# Designing a minibinder against a Streptomyces peptidoglycan-binding domain-containing protein

The binder covers a patch of helix and neighbouring loops where two phenylalanines lie among polar and charged side chains. This surface belongs to a peptidoglycan-binding domain-containing protein from Streptomyces, and the sequence used may represent just one domain of it.

Target sequence: MKRRLAALGMTVASIGALIGFAPAAGAADGPCTNSKKVQAGGYDVWVPATAGGSINCVLRQGDPYPSAIGSLQTALRFCNGHNSLSSDGHYGPLTASAVRLTQEFARIPVDGVYGPQTRAAMFWVVNDSSRTLCVKF

The starting binder, a helical minibinder of 63 residues: QHRWVRHLANASPKQIRGYAKYMLILMEFQPERGKEIMEAIREAAKKGDEKAKRFLKAVEEAA

The two are predicted to dock like this:
Amino acid sequence: MKRRLAALGMTVASIGALIGFAPAAGAADGPCTNSKKVQAGGYDVWVPATAGGSINCVLRQGDPYPSAIGSLQTALRFCNGHNSLSSDGHYGPLTASAVRLTQEFARIPVDGVYGPQTRAAMFWVVNDSSRTLCVKF
Amino acid sequence: QHRWVRHLANASPKQIRGYAKYMLILMEFQPERGKEIMEAIREAAKKGDEKAKRFLKAVEEAA
Repeated sequence: MKRRLAALGMTVASIGALIGFAPAAGAADGPCTNSKKVQAGGYDVWVPATAGGSINCVLRQGDPYPSAIGSLQTALRFCNGHNSLSSDGHYGPLTASAVRLTQEFARIPVDGVYGPQTRAAMFWVVNDSSRTLCVKF
Repeated sequence: QHRWVRHLANASPKQIRGYAKYMLILMEFQPERGKEIMEAIREAAKKGDEKAKRFLKAVEEAA
């Protein structure tokens, strides 16, 4: 087989690039190692973020980031219907199951992995004293 | 069978109350989607689904 490859409407790099370049959404800006306070609808909410402050980040089962995971779990628990979930900072099977169900409810890809698409589909707990208030951003 | 009805079938009473609260939030932000889901759950309740009936009562109580 000739390397039509090179020739024309394709590149071998395209195949490699699908592995290396294409997963921007899945790779986002790396892992959510921190929590960050952001303003949504005039309210402050705590959301998973990178060390550099990006909210376009990923959390998955086994990740060692208790603060980021805790803020995710609190939102899942109080604003996304998963009221039996513990906010323990450990992304275990129960947290993965809550994320999968949230993704099913939102009709987005279901993989049990928190990412930017799941963040946008979730409701988030307002950091306010008197009652649970939920916002979307 | 609608996915919400399926998930309610496996839910404890506490989980049903959580999903009911979430439905109220969903109705606030995405009312057309909330209505579609509520219609599916009402149909299941009319057919005798006890978890669907319990969910509908929980939504009323949370409102």

All structures and binding effects described here are computed, and none comes from an experiment. Each design makes one or more swaps in the current lead, the best binder so far, beginning with the starting sequence.

Design 1. The binder takes three swaps in helix 2: Tyr19 to Val, Lys21 to Ser and Tyr22 to Phe. Tyr19 rests on target Gly81, Leu101 and Phe105, and Tyr22 on target Asn80, Gly81, Phe105 and Phe123, while Lys21 has no lasting contact. This variant is predicted to engage the target far less strongly than the current lead, and is dropped. It has no reliable modelled placement. Losing the ring at 19 or the hydroxyl at 22 could be responsible, but the swaps cannot be separated.

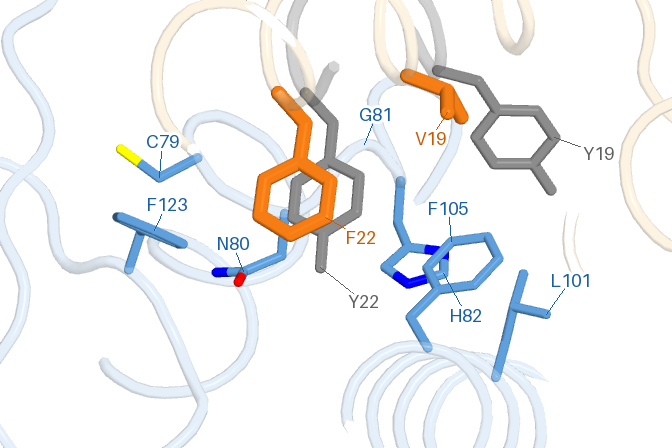
Tyr22 to Phe and Tyr19 to Val, with old side chains in gray, new ones in orange and target residues, including Gly81, Phe105 and Phe123, in blue. Only one of the repeated predictions is pictured each time, with dashes for its possible hydrogen bonds; the discussion ignores those that don't recur across predictions.

Design 2. Tyr22 to Trp, alone, enlarges the binder ring that meets both target phenylalanines. The Trp22 form is expected to grip the target far less tightly, so Tyr stays. Trp keeps the same partners and adds target Thr102, so lost contacts do not explain the result. The site may simply fit a single ring better.

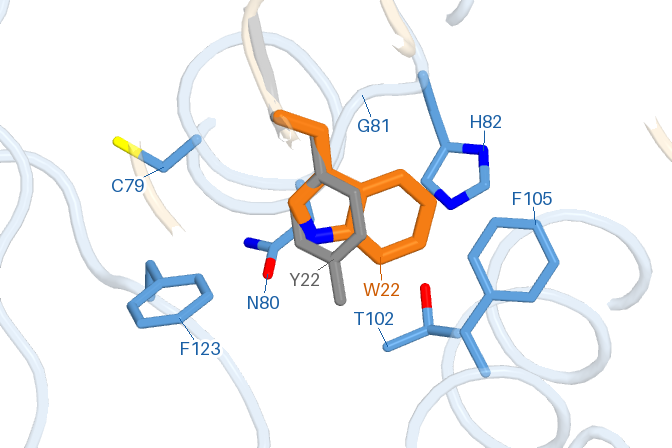
Tyr22 to Trp among target Asn80, Gly81, Thr102, Phe105 and Phe123.

Design 3. Phe29 to Ile replaces a helix 2 ring lying against target Phe123, Val135 and Lys136. The computed verdict is probably no real difference in affinity, and the current lead is unchanged. Ile retains Phe123 and Lys136, and binder Gln30 now reaches both, perhaps making up for the smaller side chain.

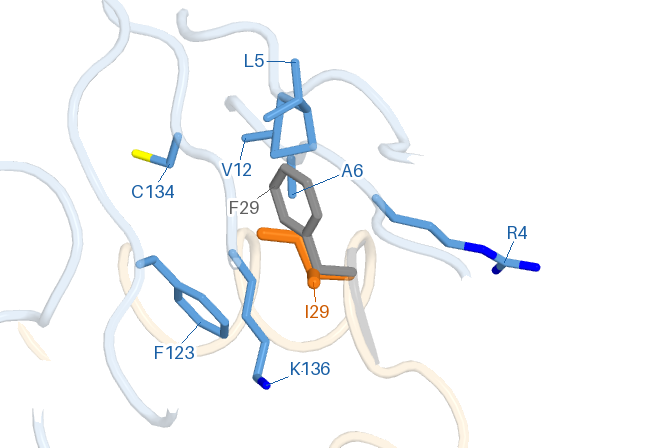
Phe29 to Ile, with the old binder laid onto the new pose, near target Phe123, Cys134 and Lys136.

Design 4. The swaps are Gln15 to Arg, Tyr19 to Asp and Arg33 to Ile. Gln15 grazes target Asn83, and Tyr19 covers target Gly81, Leu101 and Phe105. Arg33, in helix 3, hydrogen-bonds to the backbone of target Phe105, close to the like charge of target Arg107. Relative to the current lead, the set makes a far poorer predicted binder and is discarded. No dependable bound arrangement emerges. A carboxylate at 19, facing hydrophobic side chains, is one plausible cause.

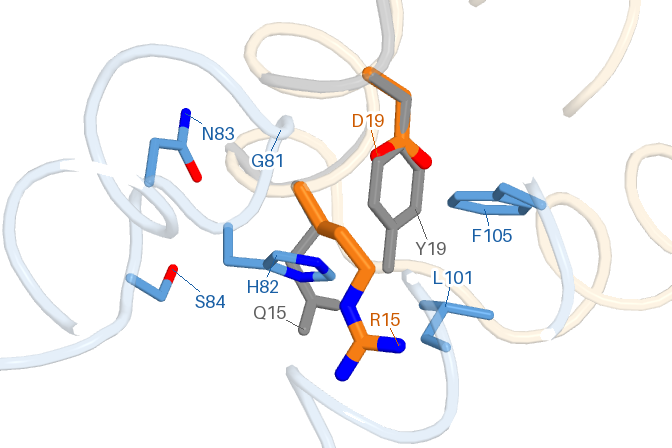
Tyr19 to Asp and Gln15 to Arg, laid onto the earlier design's pose, near target Asn83, Leu101 and Phe105.

Design 5. Gln15 to Leu changes the binder residue that brushes target Asn83. Introduce it and what you get is a decline in predicted binding, so Gln remains. Leu only skims target Gly81, His82 and Asn83. A hydrophobic group probably finds too little shelter beside this polar loop.

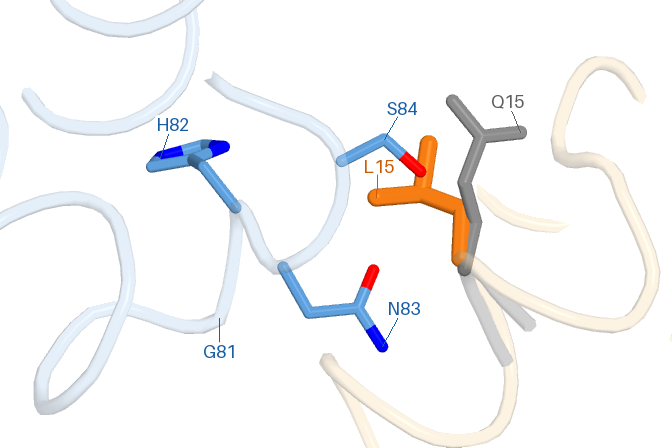
Gln15 to Leu beside target Gly81, His82, Asn83 and Ser84.

Design 6. Ile25 to Leu moves the branch point of a helix 2 side chain seated on target Cys79, Phe123 and Cys134. The Leu25 variant is modelled as engaging the target less strongly than the current lead, and is not kept. Leu touches the same three residues, but binder Phe29 loses target Val135 and Lys136. In this setting, the cost may come from disturbed packing nearby.

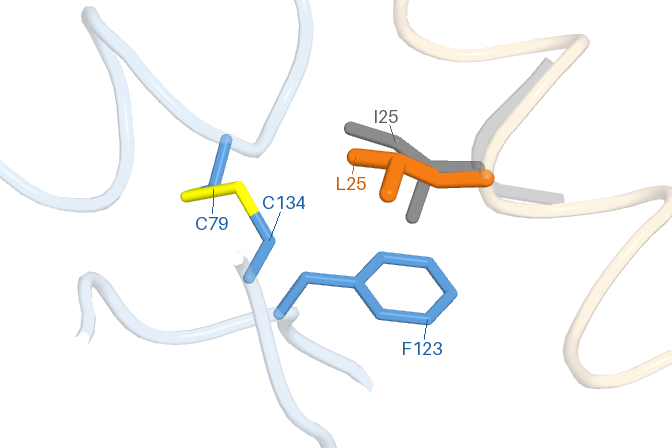
Ile25 to Leu against target Cys79, Phe123 and Cys134.

Design 7. Gly18 to Asn, Tyr22 to Val and Phe29 to Trp all fall in helix 2. Gly18 lightly touches target Gly81 and Asn83, Tyr22 spans the two target phenylalanines, and Phe29 meets target Phe123, Val135 and Lys136. This form is predicted to grip the target far less tightly and is set aside. Its position on the target is uncertain. Removing the ring at 22 is a likely contributor, though added bulk at 18 or 29 could also matter.

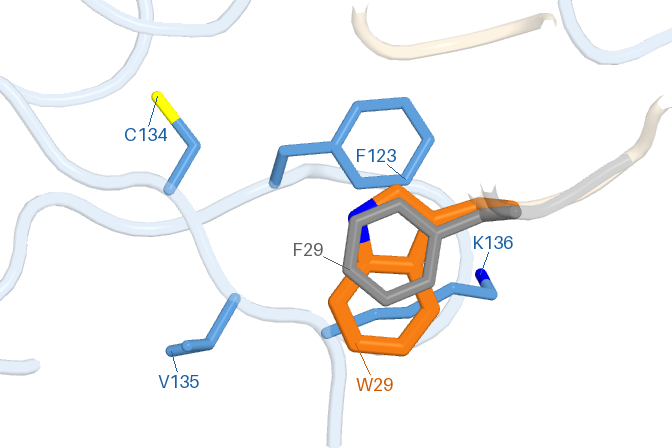
Phe29 to Trp, laid onto the earlier design's pose, with target Phe123, Cys134, Val135 and Lys136.

Design 8. Lys21 to Gln joins Tyr22 to Ser and Phe29 to Ile. Lys21 has no regular partner, whereas both rings touch target Phe123 and other residues nearby. The prediction reads as a probable large loss in affinity, and the current lead stands. The binder finds no convincing placement. Since Ile29 alone makes little difference, suspicion falls mainly on Ser22, which is too small to fill the space Tyr leaves.

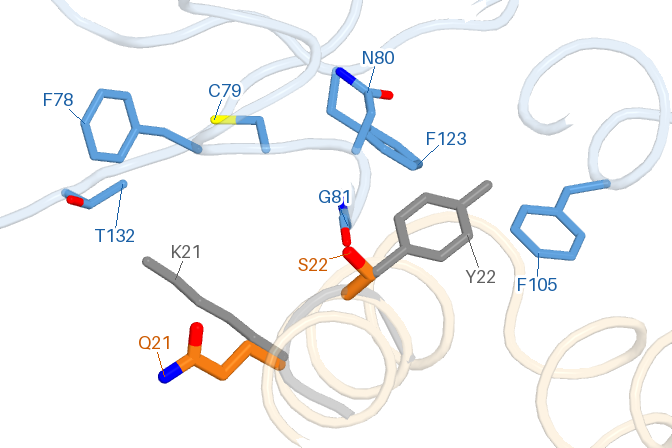
Tyr22 to Ser and Lys21 to Gln, laid onto the earlier design's pose, near target Asn80, Phe105 and Phe123.

Design 9. Arg3 to Phe and His7 to Thr, in helix 1, accompany Ile25 to Leu. Arg3 lies against target Glu104 and the similarly positive Arg107. His7 touches target Leu101 and Phe105 and hydrogen-bonds to Glu104, while Ile25 sits on target Cys79, Phe123 and Cys134. Together the swaps make a better predicted binder, which becomes the current lead. Phe3 covers target Leu101, Glu104 and Phe105, Thr7 touches Phe105, and Leu25 keeps the old partners, although binder Tyr22, Leu26 and Phe29 lose some packing. Because Leu25 alone is unfavorable, the gain probably comes from helix 1, perhaps by trading charge repulsion for hydrophobic contact.

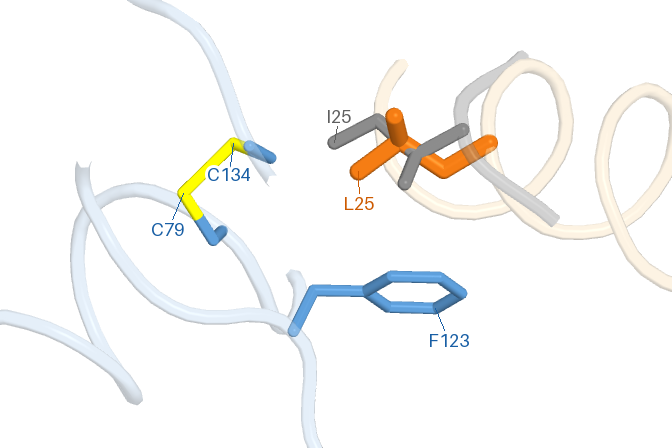
Ile25 to Leu beside target Cys79, Phe123 and Cys134.

Design 10. Ile37 to Asp puts an acid at a helix 3 position with no persistent target contact. Introduce it and you get an improvement in computed binding, making this the current lead. Asp37 forms a salt bridge with target Arg107, which also pairs with binder Glu36. Binder Arg6 gains a salt bridge to target Glu104, and binder Arg33 shifts its hydrogen bond from the backbone of target Phe105 to that of Ala106. Better charge matching is the likely reason.

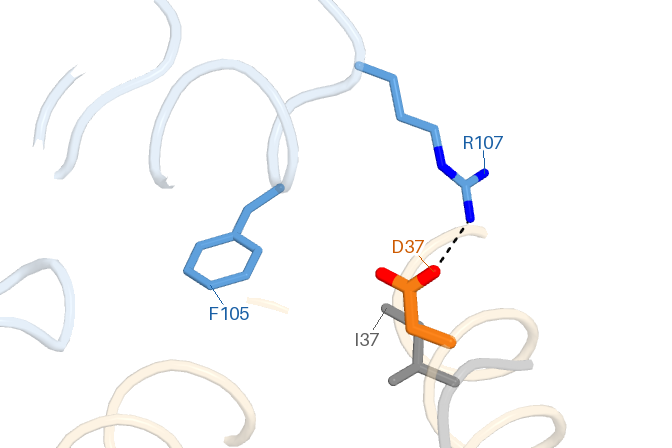
Ile37 to Asp near target Phe105 and Arg107.

Design 11. Trp4 to Gln replaces a helix 1 ring that leans on target Phe105. The Gln4 variant is expected to engage the target far less strongly than the current lead, so Trp is retained. Gln still reaches Phe105, but a flexible polar amide presumably cannot replace the broad indole surface.

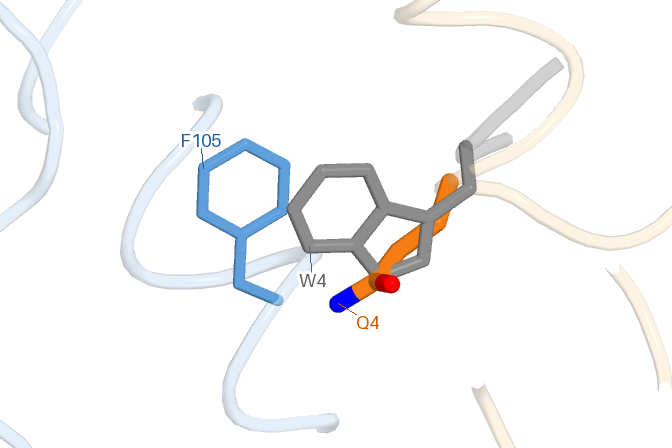
Trp4 to Gln next to target Phe105.

Design 12. The swaps are Arg6 to Asn, Tyr19 to His and Asp37 to Gln. Arg6 and Asp37 pair with target Glu104 and Arg107 respectively, and Tyr19 rests on target Gly81 and Phe105. As modelled, this form grips the target far less tightly, and it is dropped. No trustworthy complex is available to inspect. Neutralizing both salt-bridge partners and placing a smaller, more polar ring at 19 could each contribute.

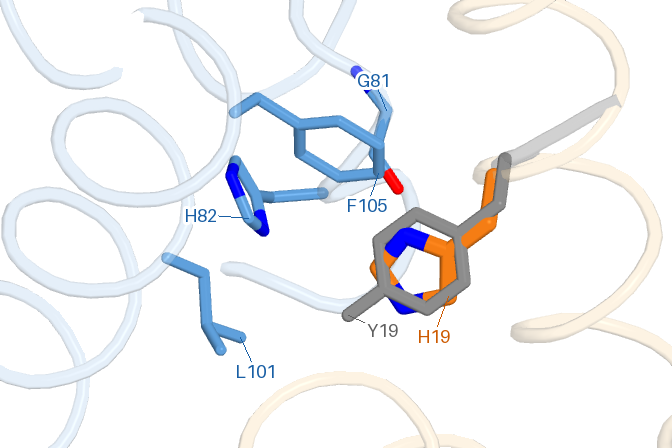
Tyr19 to His with target Gly81, His82, Leu101 and Phe105.

Design 13. Gln15 to Phe comes with Leu26 to Phe and Arg33 to Asn. Gln15 skims the target loop around Asn83, Leu26 grazes target Phe123, and Arg33 touches target Ala106 and Arg107, hydrogen-bonding to the Ala106 backbone. The computed reading is probably a large loss in affinity, so none is kept. Phe15 meets target Ser84, and Phe26 meets target Phe105, which binder Tyr19 no longer touches. Asn33 contacts Arg107 but lacks the backbone bond. Either that missing bond or displacement of Tyr19 may be to blame.

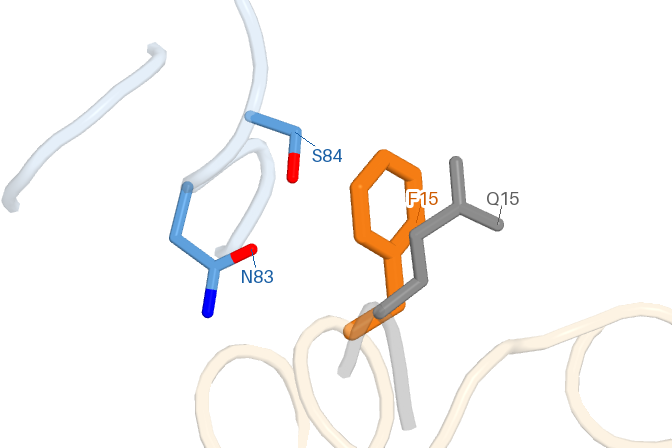
Gln15 to Phe beside target Asn83 and Ser84.

Design 14. Leu25 to Ile restores the starting residue where Leu now touches target Phe123 and Cys134. Relative to the current lead, this makes an equivalent predicted binder, and Leu stays. Ile adds target Cys79 without evident benefit, suggesting that the preference seen in design 6 depends on the surrounding sequence.

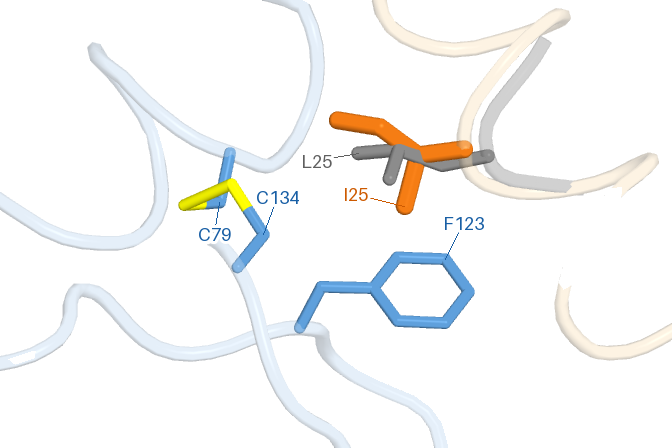
Leu25 to Ile against target Cys79, Phe123 and Cys134.

Design 15. Leu25 to Val shortens the same binder side chain over target Phe123 and Cys134. Introduce it and there is essentially no shift in predicted binding, leaving the current lead in place. Val keeps both partners, binder Phe29 gains target Cys134 and Val135, and binder Phe3 gains target Arg107. These adjustments may offset the lost bulk.

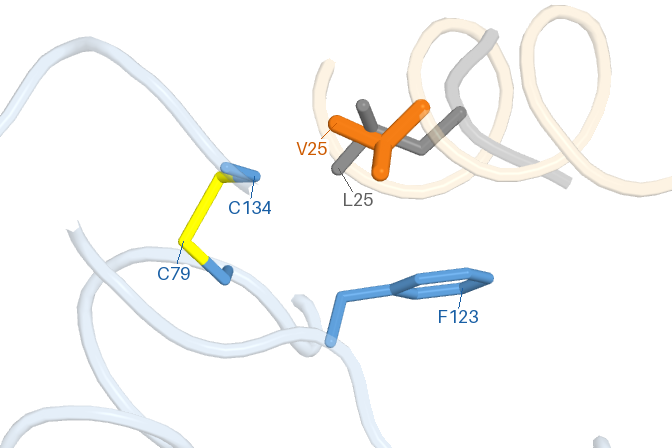
Leu25 to Val with target Cys79, Phe123 and Cys134.

Design 16. The swaps are Phe3 to Tyr, Tyr19 to Phe and Leu26 to Asn. Phe3 lies on target Glu104 and Phe105, Tyr19 lies on target Gly81 and Phe105, and Leu26 just reaches target Phe123. This variant is predicted to engage the target about as strongly as the current lead, and is not adopted. Both rings keep their partners, with Tyr3 adding a hydrogen bond to target Arg107 and Phe19 adding target His82, while Asn26 settles against Phe123. The ring at 19 seems to matter more than its hydroxyl, though the swaps could offset one another.

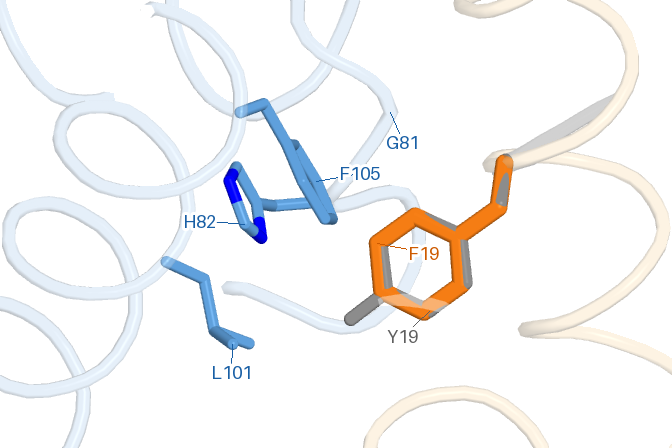
Tyr19 to Phe among target Gly81, His82, Leu101 and Phe105.

The best binder overall is design 10, which is predicted to bind far better than the start. It carries Arg3 to Phe, His7 to Thr, Ile25 to Leu and Ile37 to Asp, and its interface is modelled with confidence.

Final sequence: QHFWVRTLANASPKQIRGYAKYMLLLMEFQPERGKEDMEAIREAAKKGDEKAKRFLKAVEEAA

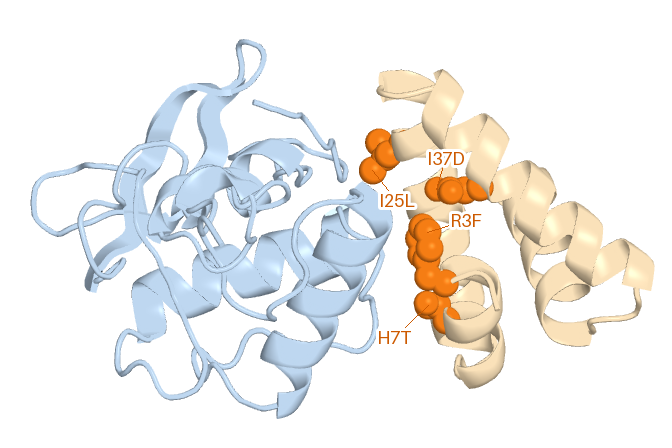
The whole final complex, with the target in pale blue, the binder in pale orange and side chains that differ from the start as orange spheres.

The predictions favor a binder that surrounds target Phe105 and Phe123 with aromatic side chains: Trp at 4, Tyr at 22, and Tyr or possibly Phe at 19. Phe or Tyr at 3, with Thr at 7, appears to extend that cover. There is more freedom toward target Cys134 and Lys136. Binder position 25 accepts Leu, Ile or Val in the final setting, and 29 accepts Phe or Ile in the starting one.

Around this core, the predictions favor complementary polar groups: acids at binder 36 and 37 facing target Arg107, and Arg6 facing target Glu104. Binder Arg33 bonds to the backbone of target Ala106, and binder Lys14 makes a backbone hydrogen bond with target Asn83. Of these polar positions, only 37 is tested alone. The changes to avoid are small or strongly polar replacements for the rings at 4, 19 and 22, Trp at 22, a hydrophobic residue at 15, and probably a positive charge at 3, next to target Arg107.